The starting design is a 122-residue nanobody modelled against a Bacillales protein containing a toxin YqcG C-terminal domain. Every statement about binding here is inferred from computed structures, and nothing is measured. Numbering runs sequentially along each chain, without an antibody scheme.

Target: MYKRSSFRKGTRVKAESEAPKNASGKMICPTCGKDIPDSITINTKNGPVKRIGYDLDHYPDTWAERVVSMKTGEVKPTRKEVLDEYNARLRVQCHECNISHKFEGIEGTYKGEIKE

Starting nanobody: QVQLQESGGGLVQPGGSLRLSCSASGSFHRLFFMGWYRQALGKQRELVANIDNHLDTDYIDSVKGRFTISRDNAKNMVYLQMNSLKPEDTAVYFCNAEEFKGKDGYYFEEYWGQGTQVTVSS

Co-folded model of the target and the binder:
């Protein structure tokens, strides 16, 4: 019921659109300010794998917190309602910040240089 | 690789309807996302509608209730039914698809059609 899934295309597009950008229009991480590369390489037990350069971060409430909230409600959600929540309120974040857990629920202070 | 072919664009009066089609051919295992973007003259390309392999749909607000996306997974076809068309819907419409290389959506290849013109004017 509450298993993670791939994010919808519109969710990814919206998060990229809302991401802070540096002066050259490149996305930056809101929590550490580093440029978001087009891709990164991660090490797996089957060798290195190339992937998109950011993670999508549930913010300000983490996915675990949202799951607890849905499970303890009086009315259990449908699978569609779970997926709608999974695709709600996400930000682009660099992989390092995301896996560190140091910034869970923390508003990023790096707002970028391009406003429009 | 993957070739996307659009059809169904054209000239229509305000309030009219058009149905866009896109077929995918070539060498691929499975296209997880298929959908439509549009680009009006002098503007950036924007997502319009997307549908995943499980038929979960996604629309921008300005087209909700007027446009309907659907797909036939067996034929690798995606369709956009555009009703109640407005002059601001005038744009080149591009078919888009993503082939996922992993389970979490961070590993994908992206493909684009050449675009089909939709013009809404009296």
């Amino acid at each position: 019921m509450y298993k993670r899934s791939s994010f919808r295309k519109g969710t990814r597009v919206k998060a990229e659109s809302e991401a802070p950008k540096n002066a050259s229009g490149k996305m930056i991480c809101p929590t550490c300010g580093k440029d978001i590369p087009d891709s990164i390489t991660i090490n797996t037990k089957n060798g290195p794998v190339k992937r998109i350069g950011y993670d999508l971060d549930h913010y300000p409430d983490t996915w675990a917190e949202r799951v607890v909230s849905m499970k303890t409600g009086e009315v259990k959600p449908t699978r569609k309602e779970v997926l709608d929540e999974y695709n709600a309120r996400l930000r682009v974040q660099c992989h390092e910040c995301n896996i560190s857990h140091k910034f869970e629920g923390i508003e990023g202070t790096y707002k970028g240089e391009i406003k429009e | 690789q993957v070739q996307l072919q659009e059809s169904g664009g054209g000239l229509v009066q305000p309030g009219g309807s058009l149905r866009l089609s896109c077929s995918a051919s070539g060498s691929f295992h499975r296209l997880f996302f298929m959908g439509w973007y549009r680009q009006a003259l002098g503007k950036q390309r924007e997502l319009v509608a997307n549908i995943d392999n499980h038929l979960d749909t996604d629309y921008i607000d300005s087209v909700k209730g007027r446009f309907t996306i659907s797909r036939d997974n067996a034929k690798n076809m995606v369709y956009l039914q555009m009703n109640s068309l407005k002059p601001e819907d005038t744009a080149v419409y591009f078919c888009n698809a993503e082939e996922f290389k992993g389970k979490d959506g961070y590993y994908f290849e992206e493909y684009w059609g050449q675009g089909t013109q939709v013009t809404v004017s009296s």

The nanobody sits on two neighbouring patches. At the first, a target helix presents Lys9, which forms salt bridges with binder Glu98 and Glu110, hydrogen-bonds to Tyr37 and Asn96, and lies against Phe33, Leu47 and Asn50. Beside it, binder Asp56 pairs with target Arg8, and Glu98 also reaches target Arg12. At the second, CDR3 lays Tyr106, Tyr107 and Phe108 along the target strand around Val49 to Ile52. Each round modifies the current lead, the best design so far, which is initially this one.

Round 1. Introduced into the starting design, Asp104Glu/Phe108Ile produces a predicted loss in binding. Binder Asp104 only grazes target Ser6, whereas Phe108 rests on target Arg12 and Ile52. Isoleucine stays hydrophobic but lacks a flat face to lay against arginine, which may matter. The variant has no reliable placement on the target.

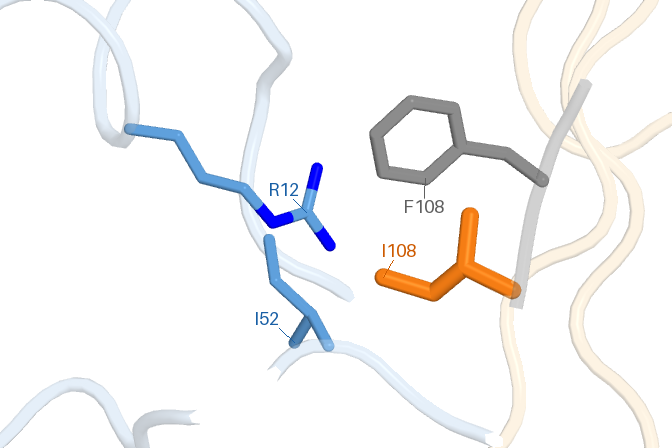
Phe108Ile beside target Arg12 and Ile52, with the old side chain gray, the new one orange and target residues blue. Dashes in these pictures mark polar contacts in a single prediction; the text counts only contacts that most of the models share.

Round 2. With the current lead as the baseline, Tyr107Leu/Phe108Asn lowers predicted affinity. Binder Tyr107 covers target Val49, Lys50 and Arg51, so two adjacent rings give way to smaller side chains, one of them polar. The position of the nanobody becomes uncertain, plausibly because less surface is available to bury against the strand.

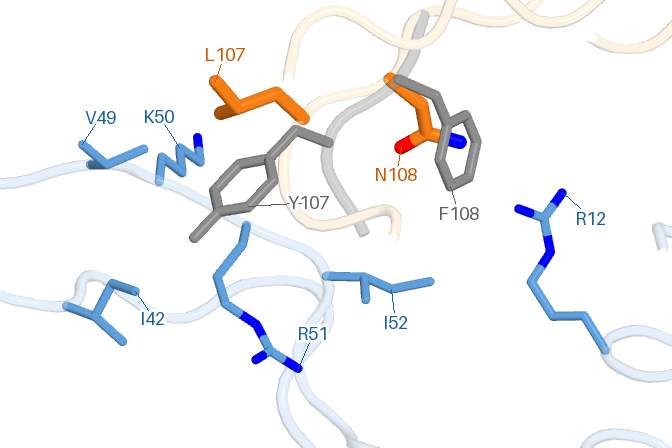
Tyr107Leu/Phe108Asn overlaid on the earlier pose, near target Arg12 and Val49 to Ile52.

Round 3. Upon Phe33Leu/Glu98Ser/Tyr107Asp, the complex is predicted to form less readily. In CDR1, Phe33 lies against target Arg8 and Lys9. In CDR3, serine cannot reproduce the Glu98 salt bridges to target Lys9 and Arg12, and aspartate puts a charge where a ring covered target Val49. Both patches are disturbed at once, and no dependable pose emerges.

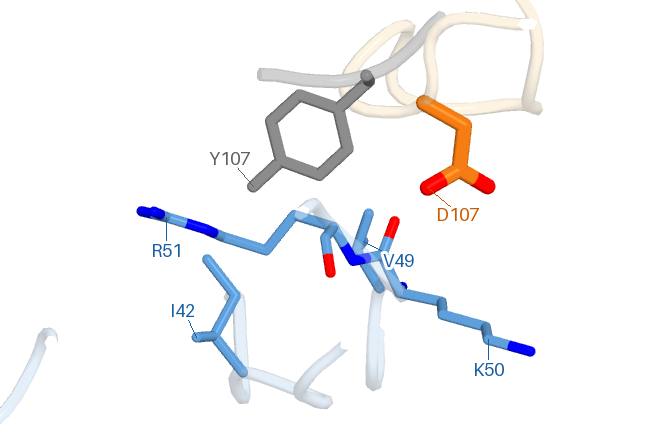
Tyr107Asp overlaid on the earlier pose, near target Ile42, Val49, Lys50 and Arg51.

Round 4. After Asp56Gln/Phe100Lys/Tyr106Lys, the binder is expected to bind more loosely. Binder Asp56 gives up the charge that pairs with target Arg8, while Phe100 has only skimmed target Ser6. Tyr106 packs against target Arg51, Ile52 and Asp55 and hydrogen-bonds to the backbone of Ile52 and Leu56. No clear binding mode survives, perhaps because the changes make the binder more positive opposite a basic surface.

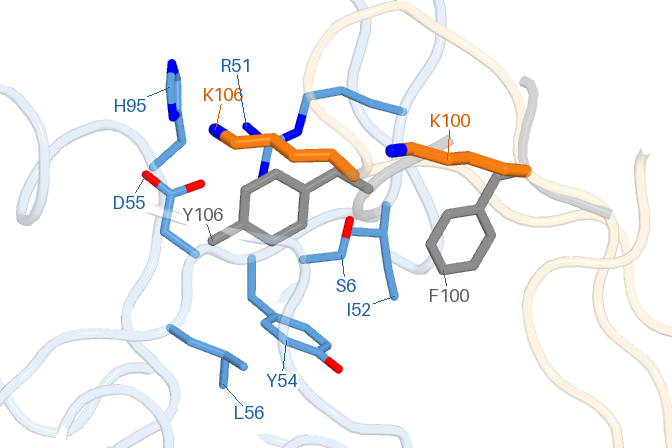
Tyr106Lys/Phe100Lys overlaid on the earlier pose, near target Ser6, Arg51, Ile52 and Asp55.

Round 5. The Phe33Ala/Tyr107Met form of the binder grips the target less tightly in the model. Alanine removes the ring over target Arg8 and Lys9, and methionine replaces the ring on the target strand with a flexible chain. The docking is unresolved, and either substitution could be responsible.

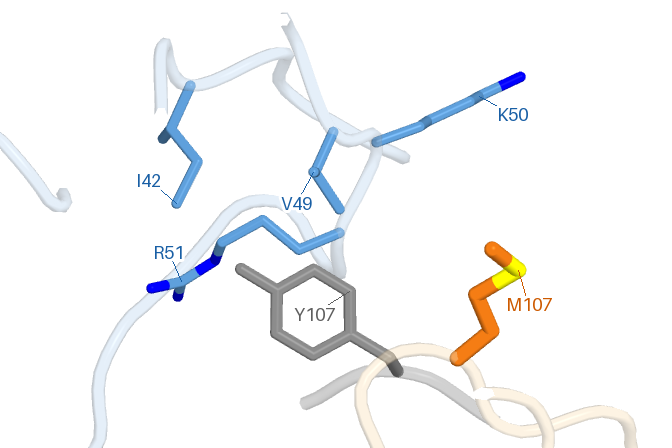
Tyr107Met overlaid on the earlier pose, near target Ile42, Val49, Lys50 and Arg51.

Round 6. If Asp56Asn/Asp58Ser is engineered into this binder, the target is predicted to find it a looser partner. These CDR2 aspartates supply the salt bridge to target Arg8 and a hydrogen bond to the backbone of target Gly10. Both replacements are polar but neutral, and the model no longer settles on a pose, suggesting that negative charge is useful here.

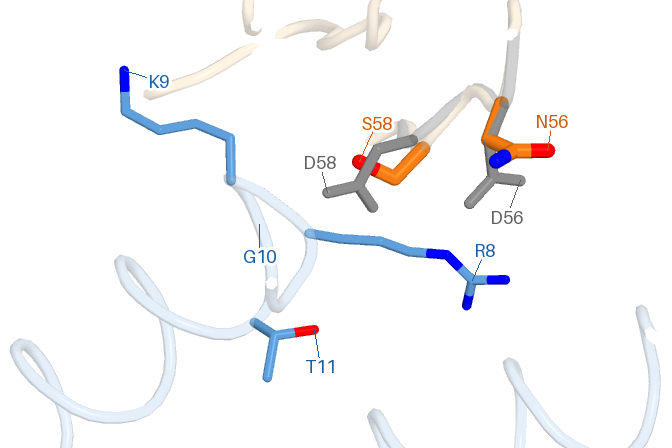
Asp58Ser/Asp56Asn overlaid on the earlier pose, near target Arg8 to Thr11.

Round 7. Introduced into the current lead, Asp104Asn/Tyr106Val produces a computed loss in binding. Binder Asp104 has little contact to lose, making Tyr106 the likelier cause. Valine could keep the backbone hydrogen bond to target Ile52, but is probably too short to span Arg51 and Asp55. The placement is doubtful, and the starting design remains the lead.

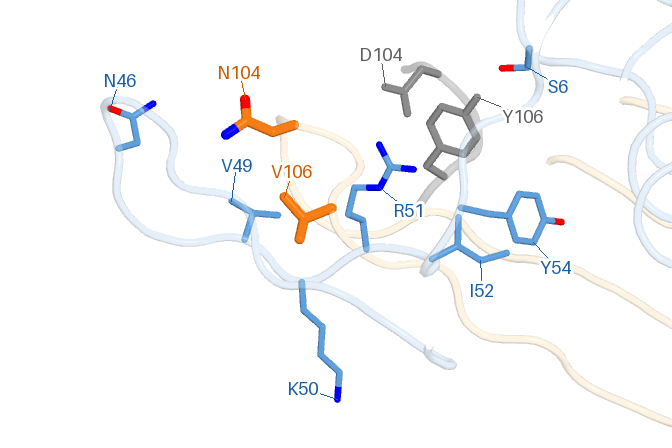
Tyr106Val/Asp104Asn overlaid on the earlier pose, near target Ser6, Arg51, Ile52 and Tyr54.

Round 8. With the current lead as the baseline, Phe33Asn/Asp58Glu/Glu99Lys raises predicted affinity by a large margin. Binder Asn33 only brushes target Lys9 and Arg12, where phenylalanine packed against Arg8 and Lys9. Glu58 keeps both the negative charge and the hydrogen bond to target Gly10. Binder position 99 makes no lasting contact either way, and Phe32 leaves target Ser6. These contacts do not explain the gain, and no single substitution can be credited. All three carry forward.

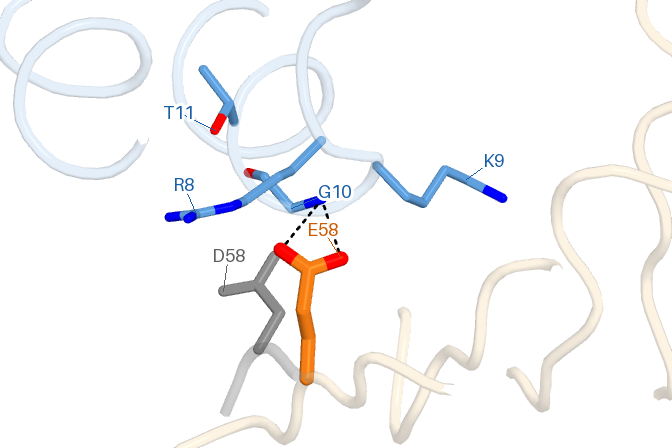
Asp58Glu beside target Arg8, Lys9, Gly10 and Thr11.

Round 9. Upon Glu58Tyr/Gly105Asn, the modelled complex forms less readily. Binder Tyr58 trades the hydrogen bond to target Gly10 for packing. Asn105 rests on target Ser6, which glycine hardly reached, and its backbone hydrogen-bonds to target Arg12. Meanwhile target Lys9 loses its packing with binder Tyr37 and Glu98 and its hydrogen bond with Asn96. Loosening this central site may outweigh the new contacts.

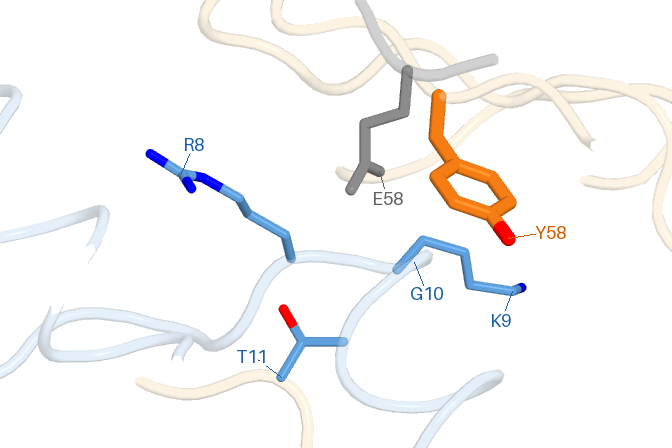
Glu58Tyr beside target Arg8, Lys9, Gly10 and Thr11.

Round 10. After Asn50Tyr/Tyr106Arg, the binder is predicted to bind far more loosely. Binder Asn50 sits directly against target Lys9, where a bulky ring may not fit, and Arg106 would bring a positive charge next to target Arg51. Either could account for the lack of a credible pose.

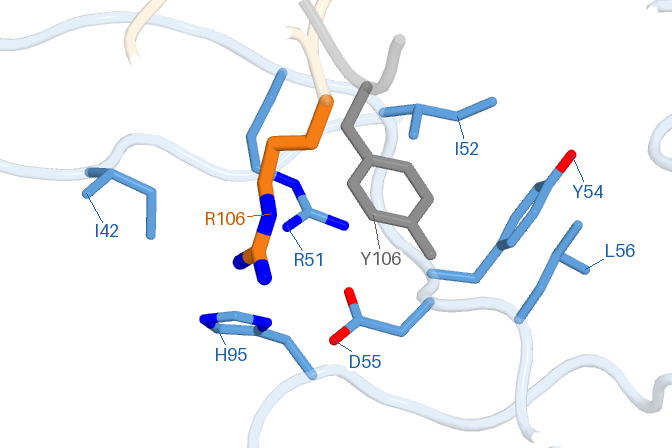
Tyr106Arg overlaid on the earlier pose, near target Arg51, Ile52, Asp55 and Leu56.

Round 11. The Phe32Tyr/Asn50Ser/Tyr107Ile form is computed to grip the target much less tightly. Binder Phe32 has no persistent contact in this lead. Serine shortens the side chain next to target Lys9, and isoleucine removes the ring over target Val49 to Arg51. The arrangement is uncertain, as with every other replacement of Tyr107 so far, though each has come with other changes.

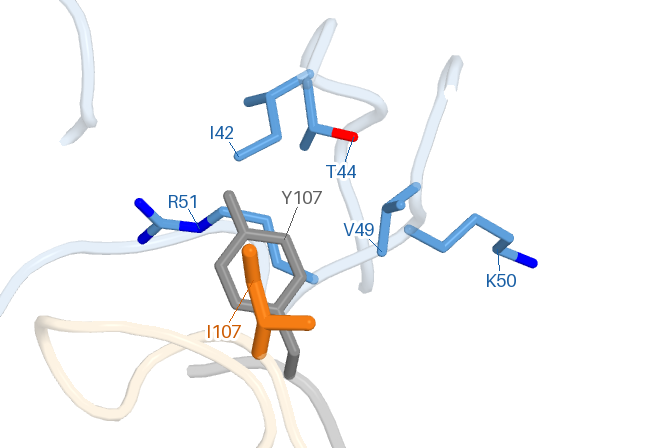
Tyr107Ile near target Ile42, Thr44, Val49, Lys50 and Arg51.

Round 12. If Asn33Asp/Lys103Thr is engineered into this binder, the model makes it a far looser partner, with no well-defined pose. Binder Asn33 lightly touches target Lys9 and Arg12, and Lys103 in CDR3 just reaches target Ser6. An acid near two basic residues looks reasonable, and the old contacts do not explain the loss. Crowding with nearby binder acids such as Glu98 is one possibility.

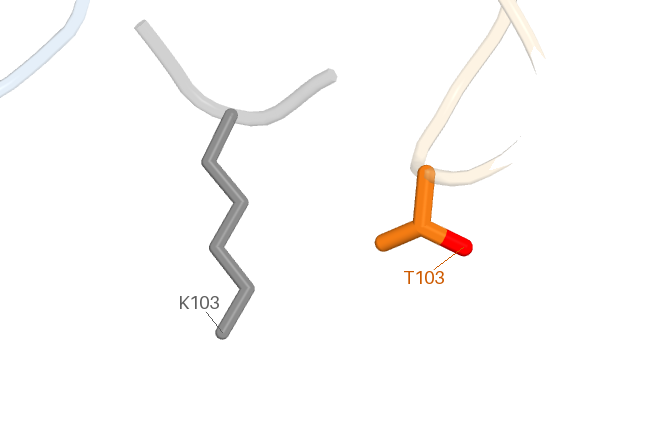
Lys103Thr overlaid on the earlier pose, with no target residue close enough to draw.

Round 13. Introduced into the current lead, Glu58Tyr/Gly105Pro produces a predicted gain in binding. The pose shifts: binder Tyr58 covers target Gly10 and Val13 in place of the glutamate's hydrogen bond, and Pro105 meets target Phe7. Binder Asn33 now hydrogen-bonds to the Phe7 backbone and packs against Lys9, and Phe32 returns to target Ser6. In exchange, binder Leu47, Tyr106 and Tyr107 release their packing on target Val13, Ile52 and Arg51, respectively.

This variant differs from that of round 9 only at position 105, so proline is favored over asparagine alongside Tyr58. It may stiffen CDR3 while offering Phe7 a nonpolar surface. Both substitutions carry forward.

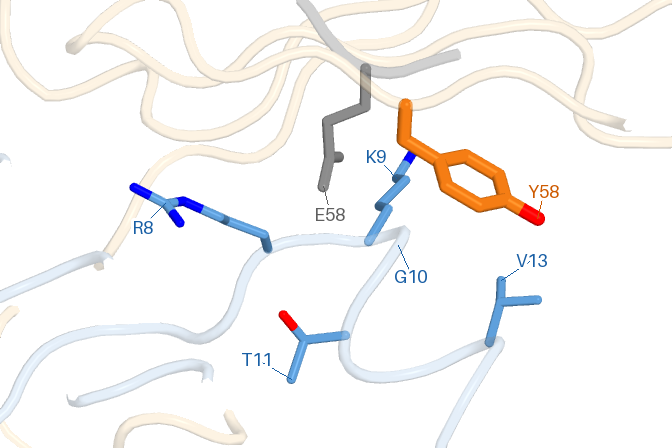
Glu58Tyr beside target Arg8 to Thr11 and Val13.

Round 14. With the current lead as the baseline, Asp52Val/Pro105Ser sharply lowers predicted affinity. Binder Asp52, in CDR2, packs against target Arg8 and forms a salt bridge that valine cannot make. Serine gives up both the rigidity of proline and the ring that meets target Phe7. The variant cannot be placed with confidence, and the two effects cannot be separated.

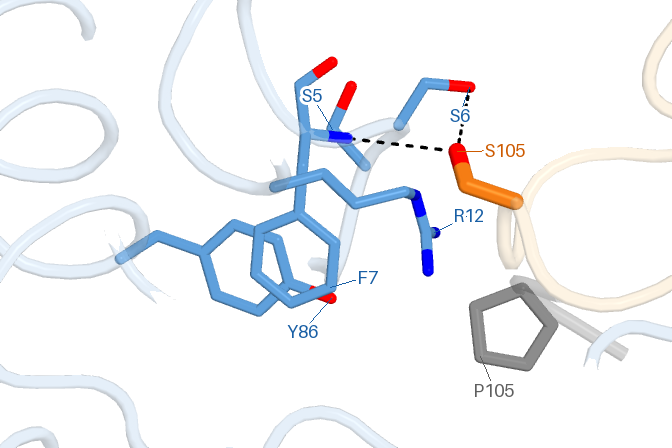
Pro105Ser near target Ser5, Ser6, Phe7, Arg12 and Tyr86.

Round 15. Upon Phe32Arg/Tyr58Glu, the complex is expected to form far less readily. Binder Phe32 lies against target Ser6 and Arg8, but arginine only grazes Ser6, perhaps repelled by Arg8. Glu58 hydrogen-bonds to the backbone of target Lys9 and Gly10, and binder Leu47 regains target Val13. However, binder Asn33 loses its hold on target Phe7 and Lys9, and Asp52 stops packing against Arg8. Glu58 served in an earlier lead, so suspicion falls on Arg32 or a mismatch with the shifted pose.

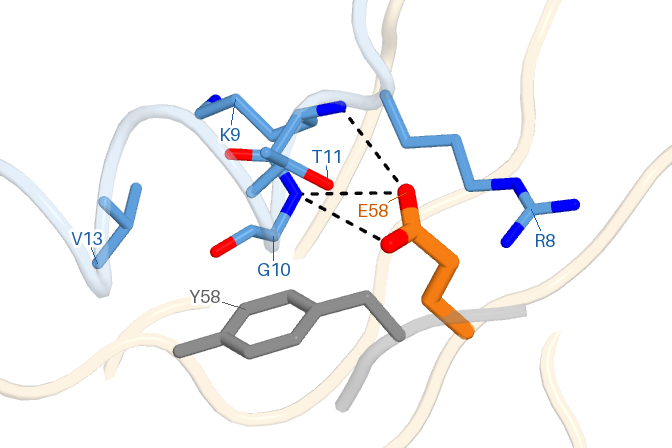
Tyr58Glu beside target Arg8 to Thr11 and Val13.

Round 16. After Phe32Trp/Tyr58Trp, the binder is modelled to bind much more loosely. Binder Trp58 keeps the packing on target Gly10 and Val13, and Tyr106 regains target Ile52, but Trp32 scarcely reaches target Ser6. The hydrogen bond from binder Asn33 to target Phe7 disappears, as do the packing and salt bridge between binder Asp52 and target Arg8. The larger rings may prevent close seating around Arg8.

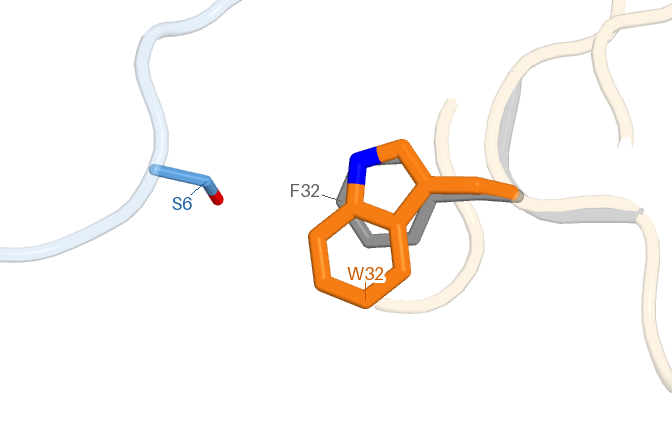
Phe32Trp beside target Ser6, with the old binder overlaid on the new pose.

Round 17. The Asn50Arg/Asp104Ser form grips the target far less tightly in the prediction. Binder Asp104 now makes only glancing contact with target Ile42 and Arg51, while Arg50 would put a long, positive side chain against target Lys9. No trustworthy pose results. With tyrosine and serine also appearing in weaker variants, binder position 50 seems to suit asparagine's size and neutrality.

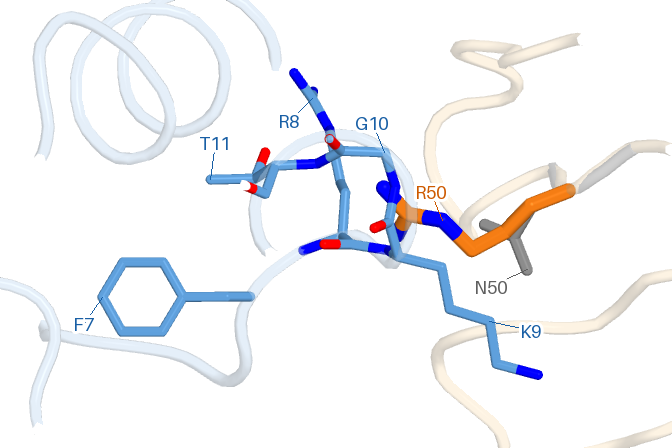
Asn50Arg overlaid on the earlier pose, near target Phe7 to Thr11.

Round 18. If Asp104Met/Tyr106Phe is engineered into this binder, the target is predicted to find it a tighter partner. Binder Met104 packs against target Ile42, which aspartate barely reached. Phe106 lacks the hydrogen bonds tyrosine made with the target backbone, but extends its packing from target Phe7, Arg51 and Asp55 to Arg12, Ile52, Tyr54 and Leu56. Binder Phe32, His54 and Phe100 gain target Leu83, Arg79 and Ser5, respectively, while Leu47 leaves target Lys9 and Phe108 leaves Ile52. Better nonpolar burial is a plausible reason, though neither substitution is tested alone. Both are kept.

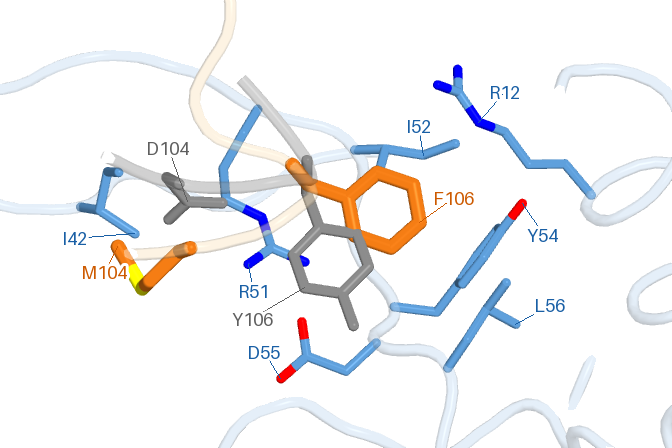
Tyr106Phe/Asp104Met near target Arg12, Ile42, Arg51, Ile52 and Tyr54 to Leu56.

The best design overall is this one, carrying Phe33Asn/Asp58Tyr/Glu99Lys/Asp104Met/Gly105Pro/Tyr106Phe. It is predicted to bind far better than the start, with a confidently modelled interface.

Final nanobody: QVQLQESGGGLVQPGGSLRLSCSASGSFHRLFNMGWYRQALGKQRELVANIDNHLDTYYIDSVKGRFTISRDNAKNMVYLQMNSLKPEDTAVYFCNAEKFKGKMPFYFEEYWGQGTQVTVSS

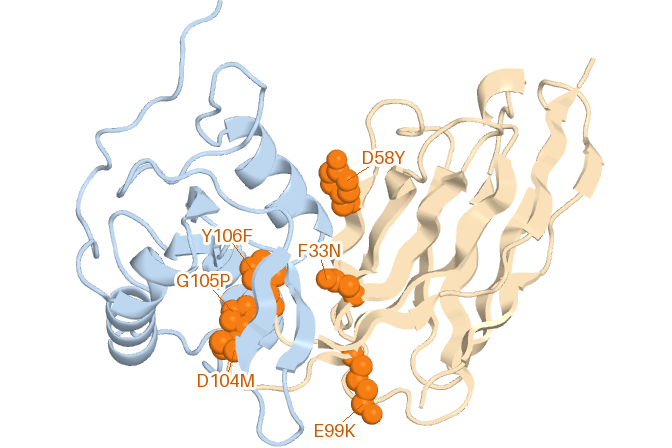
The whole final complex, with the target pale blue, the binder pale orange and side chains that differ from the start as orange spheres.

The predictions favor a binder that answers the target's basic patch with well-placed acids and polar groups. Binder Glu98 pairs with target Lys9 and Arg12, and Tyr37, Asn96 and a compact Asn50 surround Lys9. Binder Asp52 and Asp56 pair with target Arg8, although Asp56 also lies near the like-charged target Asp84. A neutral Asn33 bonds to the target backbone at Phe7.

Around this core, they favor closely fitted nonpolar surface: binder Phe32 on target Ser6, Arg8 and Leu83, and Tyr58 on target Gly10 and Val13. In CDR3, Met104 meets target Ile42, Pro105 meets Phe7, and aromatic rings at 106 to 108 cover the strands and Arg12.

Since every round combines substitutions, the cautions are inferences too. The predictions argue against removing the acids that face the basic patch, adding positive charge at binder positions 32, 50 or 106, enlarging the side chains at 32 or 50, placing an acid at 33, or replacing the rings at 106 to 108 with non-aromatic side chains.